# Side-chain substitutions in a minibinder against an Oceanobacillus HPr protein

The site on this HPr family phosphocarrier protein from Oceanobacillus posed a mixed chemical problem. Its helices exposed leucine and methionine side chains alongside hydroxyls and charged groups, so a binder had to cover greasy surface without leaving polar atoms unpaired.

Target sequence: MDKIGSYKIKLNDNMHMKEVLKLHQIASNCSSNIYLYREQMIADTKNLPKLLSFFLTTSADQTFSMIIDGENAEKDHKEITSFLERDTINVLYEADYHINEDESIVI

Starting minibinder, 94 residues: SSFFKRFIDRFGPSLPDMLERLFIELKVGSGDIDELKEKLREFLKNADLDQSVDDFKKKLVNFLKDNGVSDKNIKIIEKRLDRFFEWGEELLNQ

Every verdict on binding here came from a prediction, as did every structure, and nothing was measured. The binder met the target through its first and fourth helices. Each round altered the parent, meaning the best design up to that point.

## 1. Proline 13 to glutamate

Changing binder proline 13 to glutamate left the ranking about level. Proline had grazed target Pro49 from helix 1, whereas glutamate found no lasting partner. Binder Arg83 also lost its hydrogen bond to the target Leu56 backbone. The parent was retained.

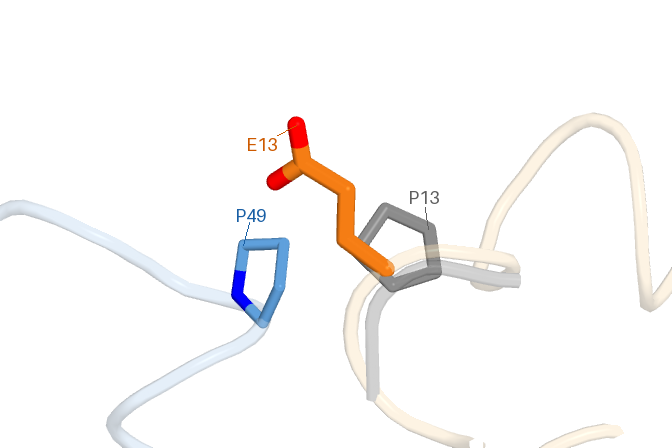
Proline 13 to glutamate near target Pro49, with the old side chain gray, the new one orange and the target blue. Dashes in these pictures mark polar contacts in a single prediction; the text goes by what most predictions agree on, which may be fewer bonds.

## 2. Positions 14, 16 and 91

Serine 14 to alanine, proline 16 to glutamine and leucine 91 to phenylalanine gave a design predicted to bind far more tightly, which became the parent. In helix 1, Ala14 gave up serine's hydrogen bond to the target Pro49 backbone but lay against both Pro49 and Leu52. In helix 4, Phe91 kept target Met17 and also reached Leu21. Position 16 stayed off the interface. Better hydrophobic coverage was a plausible cause, though no substitution was isolated.

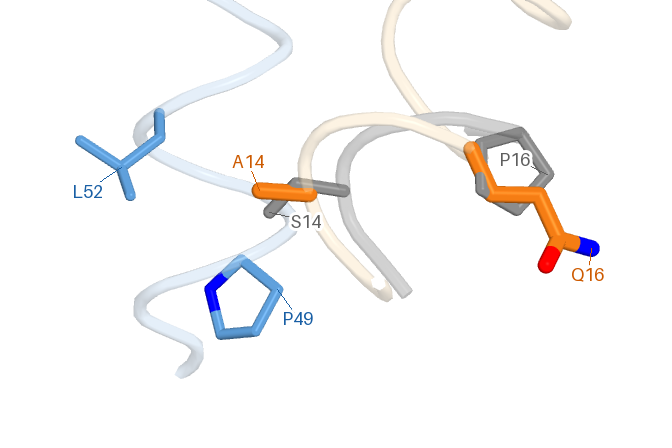
Serine 14 to alanine and proline 16 to glutamine, with target Pro49 and Leu52.

## 3. Proline 13 to glutamate

On the new parent, proline 13 to glutamate ranked higher and was carried forward. Both residues rested on target Pro49, so the contacts did not explain the gain. Read beside round 1, this showed that a substitution's value could depend on the surrounding sequence.

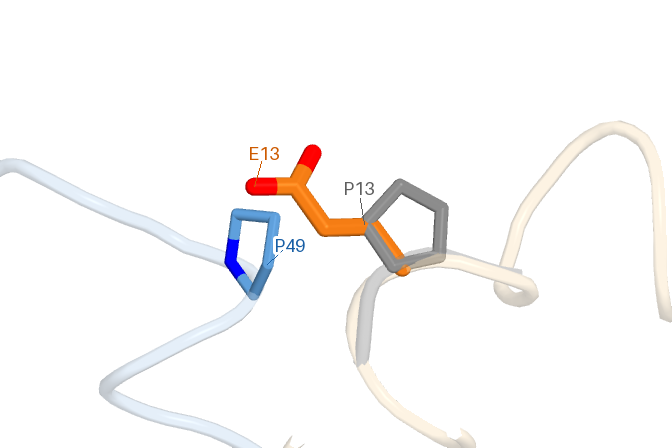
Proline 13 to glutamate beside target Pro49.

## 4. Positions 18 and 84

Methionine 18 to leucine with phenylalanine 84 to tryptophan was predicted to be very harmful and was dropped. In the parent, both residues pressed on target Leu56, and Met18 also met target Ser53. The variant could not be placed reliably. Branching or extra bulk may have spoiled the fit around Leu56.

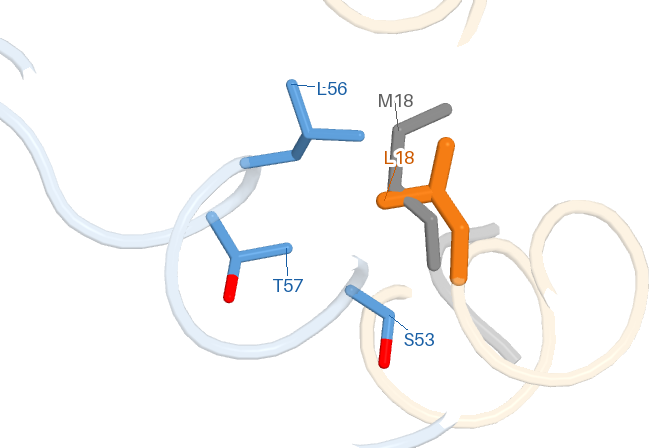
Methionine 18 to leucine, with target Ser53, Leu56 and Thr57.

## 5. Positions 25 and 83

Glutamate 25 to glutamine and arginine 83 to methionine were together predicted to be harmless, and the parent stood. Gln25 traded a salt bridge with target Arg38 for hydrogen bonds to Arg38 and the Thr57 backbone. Met83 lost arginine's bond to the target Phe55 backbone but still covered Leu56, suggesting that this bond was dispensable.

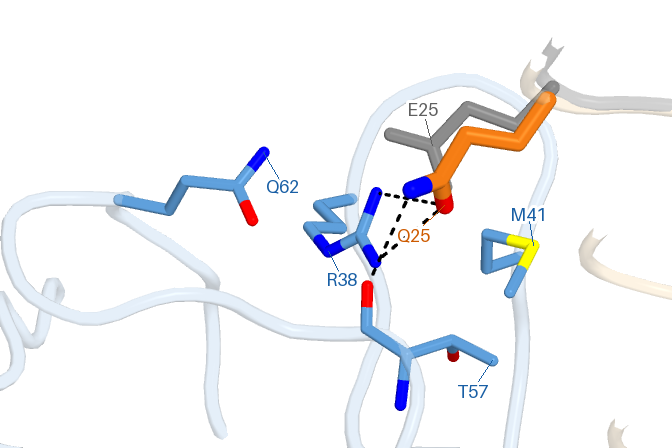
Glutamate 25 to glutamine, with target Arg38, Met41 and Thr57.

## 6. Positions 11, 80 and 83

The design with phenylalanine 11 to valine, arginine 80 to valine and arginine 83 to threonine ranked far lower and was set aside. Val11 lost the ring's contacts with target Met17 and Leu52. Val80 and Thr83 both touched target Leu56, but the bond to the Phe55 backbone disappeared. Shortening these side chains together probably left the interface underfilled.

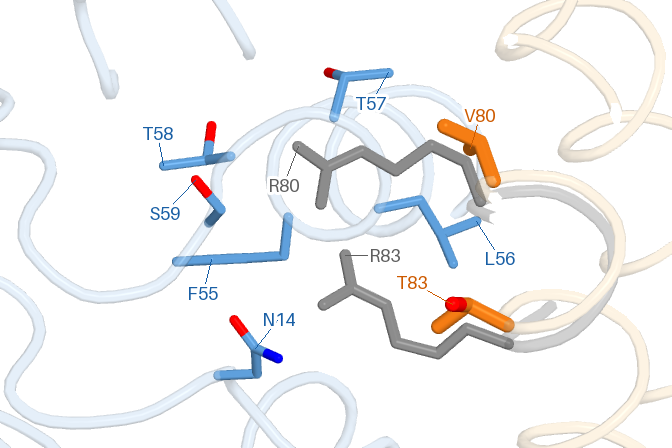
Arginine 83 to threonine and arginine 80 to valine, with target Phe55, Leu56 and Thr57.

## 7. Phenylalanine 11 to leucine

Predicted binding hardly moved with phenylalanine 11 to leucine, so the parent stayed. Phenylalanine had rested on target Met17 and Leu52, while leucine only brushed Leu52. The aromatic ring was apparently optional.

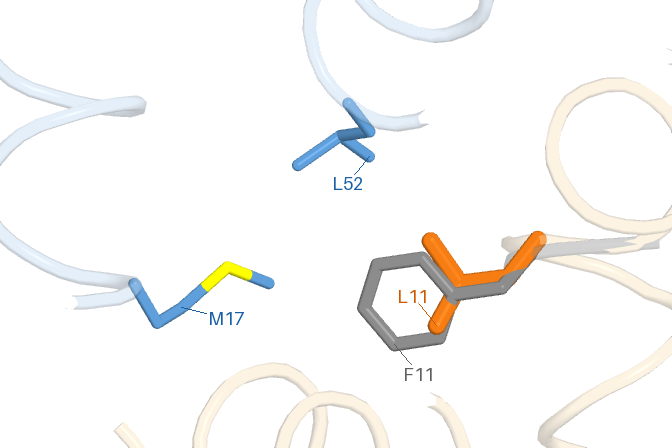
Phenylalanine 11 to leucine near target Met17 and Leu52.

## 8. Positions 25 and 83

With glutamate 25 to threonine and arginine 83 to histidine, the design was predicted to bind far more weakly and was not kept. Thr25 retained target Met41 but lost Arg38, and His83 made no stable contact. Unlike the longer replacements of round 5, these may have lacked the reach to compensate.

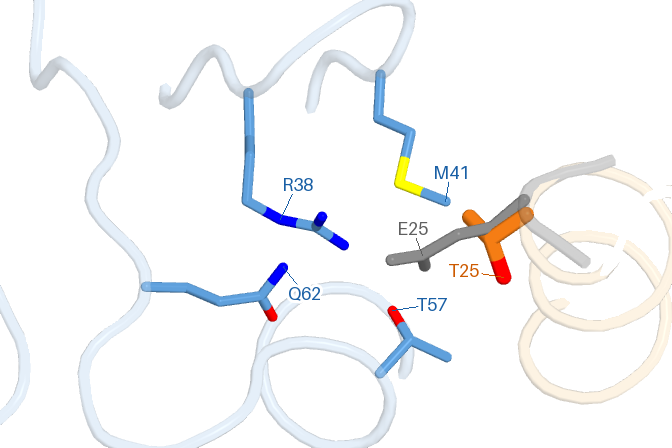
Glutamate 25 to threonine, with target Arg38 and Met41.

## 9. Positions 7 and 11

Phenylalanine 7 to valine with phenylalanine 11 to leucine was predicted to be helpful, and both entered the parent. Neither residue at position 7 engaged the target, and Leu11 again only skimmed target Leu52. Elsewhere, binder Trp87 gained contact with target Phe55, and binder Glu90 with target Met17. Since Leu11 alone had been neutral, Val7 seemed to help indirectly, perhaps by letting the helices settle differently.

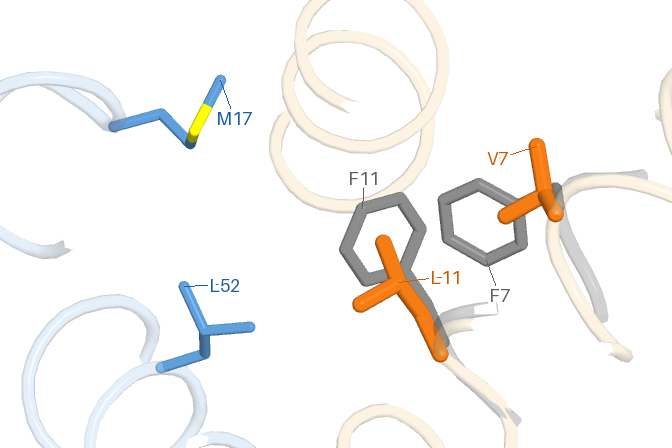
Phenylalanine 11 to leucine and phenylalanine 7 to valine, with target Met17 and Leu52.

## 10. Positions 14 and 25

Alanine 14 to arginine plus glutamate 25 to glutamine ranked far lower and was discarded. No trustworthy bound arrangement emerged. Gln25 had been tolerated in round 5, so suspicion fell on Arg14, a long, charged residue where a methyl group had fitted against target Pro49 and Leu52.

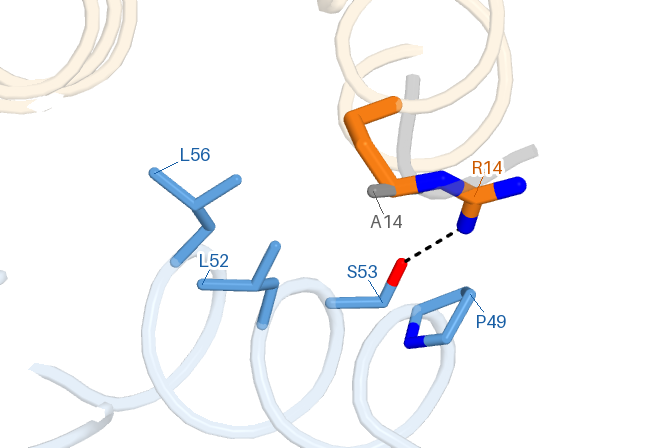
Alanine 14 to arginine, with target Pro49, Leu52, Ser53 and Leu56.

## 11. Positions 21 and 87

Weaker binding was predicted for arginine 21 to valine with tryptophan 87 to phenylalanine, and the parent remained. Val21 still touched target Met41 and Thr57 but lost Phe54 and the hydrogen bonds to Ser53 and the Ile42 backbone. Phe87 kept most of tryptophan's partners, exchanging target Phe55 for His16. Either the missing bonds or the smaller ring could have contributed.

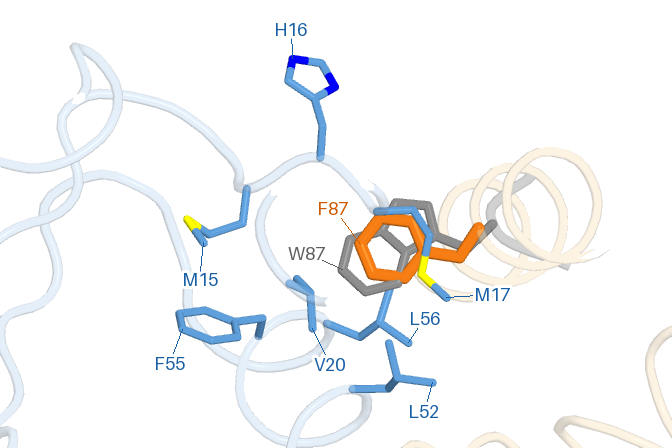
Tryptophan 87 to phenylalanine, with target His16, Met17, Val20, Leu52, Phe55 and Leu56.

## 12. Positions 11, 22 and 25

Leucine 11 to phenylalanine, leucine 22 to methionine and glutamate 25 to lysine were jointly predicted to be very harmful, and none was kept. Phe11 regained target Met17 and Leu52, and Met22 stayed on target Thr57. Lys25 bonded to the target Thr57 backbone but put a positive charge beside Arg38. Turning a salt bridge into repulsion was a likely, though unisolated, cost.

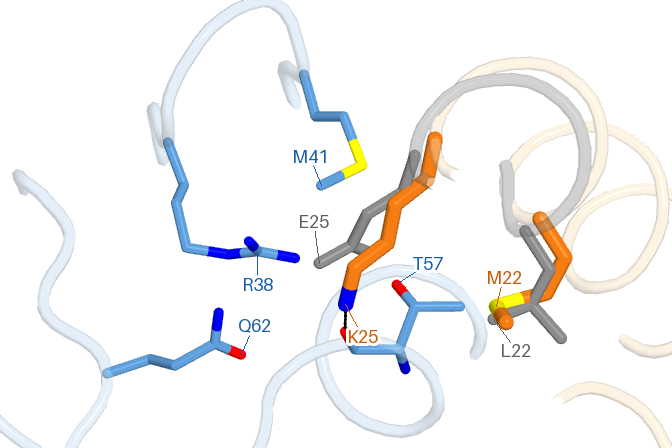
Glutamate 25 to lysine and leucine 22 to methionine, with target Arg38 and Thr57.

## 13. Glutamate 25 to glutamine

Alone, glutamate 25 to glutamine ranked alongside the parent and did not replace it. The amide hydrogen-bonded to target Arg38 and the Thr57 backbone while staying on Met41. Those bonds, and relief of the like-charge approach to target Glu39, plausibly offset the lost salt bridge.

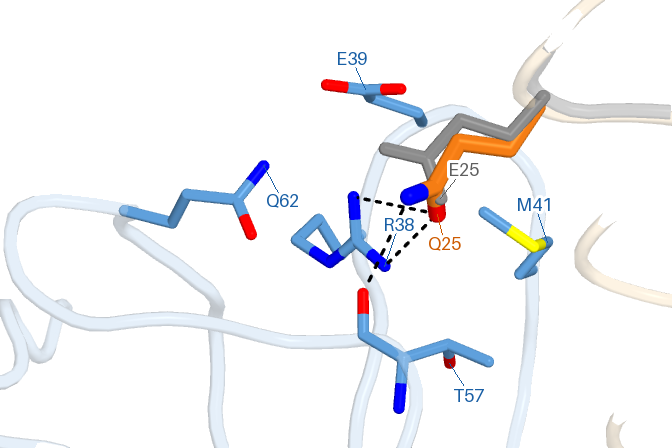
Glutamate 25 to glutamine, with target Arg38, Glu39, Met41 and Thr57.

## 14. Positions 21 and 91

Arginine 21 to tryptophan with phenylalanine 91 to valine ranked much lower and was dropped. Of arginine's partners, Trp21 kept only target Met41, and binder Asp17 lost its hold on target Ser53. Val91 touched target Met17 but no longer Leu21 or Leu48. Both the polar network and the hydrophobic cover appeared to suffer.

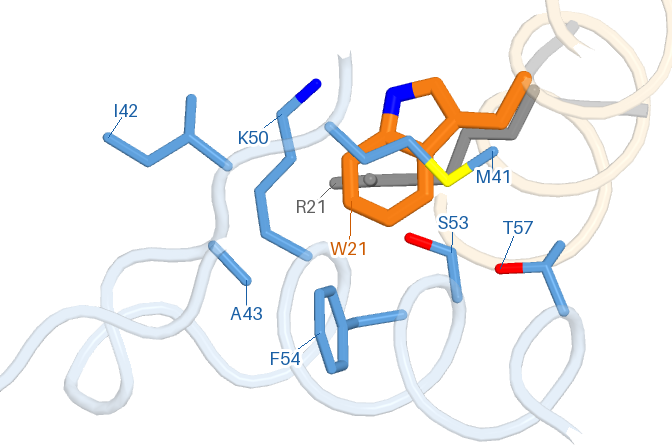
Arginine 21 to tryptophan, with target Met41, Ile42, Ser53, Phe54 and Thr57.

## 15. Positions 25, 37 and 83

Glutamate 25 to methionine, lysine 37 to isoleucine and arginine 83 to methionine left predicted binding about the same, and the parent in place. Met25 lost the salt bridge but lay across target Met41 and Thr57. Met83 kept target Leu56 while losing Asn14 and Phe55. Binder position 37, in helix 2, stayed clear of the target. Long nonpolar chains seemed able to stand in for these charged ones.

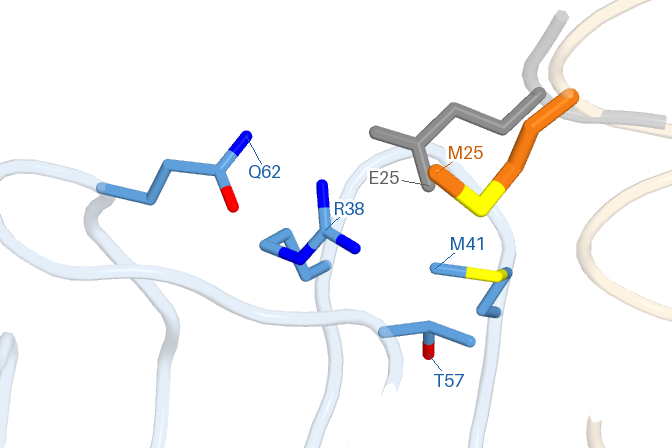
Glutamate 25 to methionine, with target Arg38, Met41 and Thr57.

## 16. Positions 83 and 87

A variant with arginine 83 to valine and tryptophan 87 to leucine was predicted to bind much more weakly and was not adopted. Val83 held only target Leu56. Leu87 touched target His16, Met17 and Leu56 but lost Val20, Leu52 and Phe55, suggesting that it was too small to span the patch.

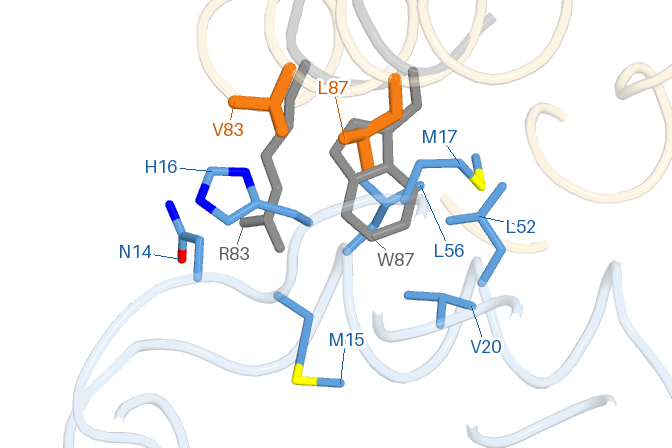
Tryptophan 87 to leucine and arginine 83 to valine, with target Met17, Val20, Leu52 and Leu56.

## 17. Positions 13 and 21

Glutamate 13 to phenylalanine with arginine 21 to phenylalanine ranked far lower, leaving the parent unchanged. Phe13 only grazed target Pro49. Phe21 lay against target Arg38, Met41 and Thr57 but could not supply arginine's hydrogen bonds, and binder Asp17 again lost target Ser53. A ring seemed a poor exchange for that network.

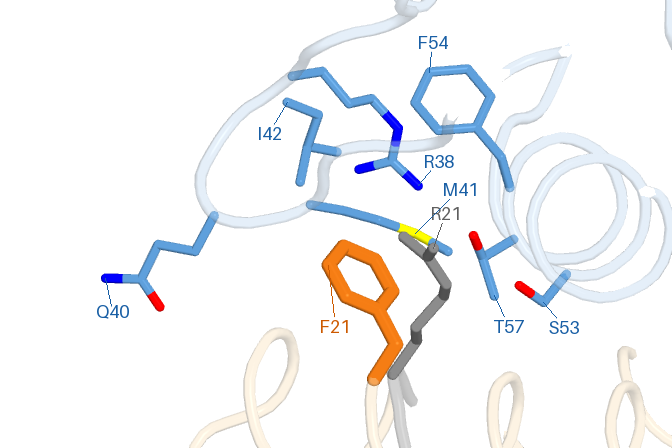
Arginine 21 to phenylalanine, with target Arg38, Met41, Ile42, Ser53 and Thr57.

## What this target wants from a binder

The best design came from round 9 and ranked far higher than the start, with a confidently predicted interface. It carried Val7, Leu11, Glu13, Ala14, Gln16 and Phe91.

Its sequence: SSFFKRVIDRLGEALQDMLERLFIELKVGSGDIDELKEKLREFLKNADLDQSVDDFKKKLVNFLKDNGVSDKNIKIIEKRLDRFFEWGEEFLNQ

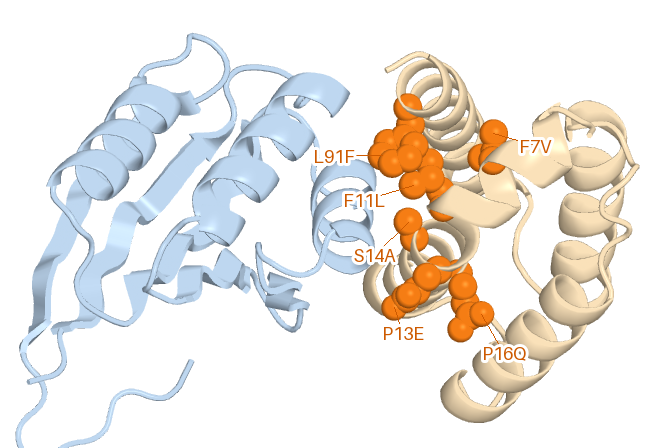
The whole final complex, target pale blue and binder pale orange, with side chains that differ from the start as orange spheres.

The predictions favored large aromatics in helix 4, with Trp87 spanning target Met17, Val20, Leu52, Phe55 and Leu56, and Phe91 extending to target Leu21 and Leu48. They also favored a small Ala14 against target Pro49 and Leu52, and keeping binder Met18 and Phe84 around target Leu56.

On the polar side, they favored Arg21 bonding to target Ser53 and the Ile42 backbone, beside binder Asp17 paired with target Lys50 and Ser53. Binder position 25 accepted glutamate, glutamine or methionine, and position 83 arginine or methionine, so neither needed its original charge.

The choices to avoid, all inferred from combined substitutions, were arginine at 14, hydrophobic replacements at 21, lysine or threonine at 25, shorter side chains at 83, smaller ones at 87 or 91, and Leu18 paired with Trp84.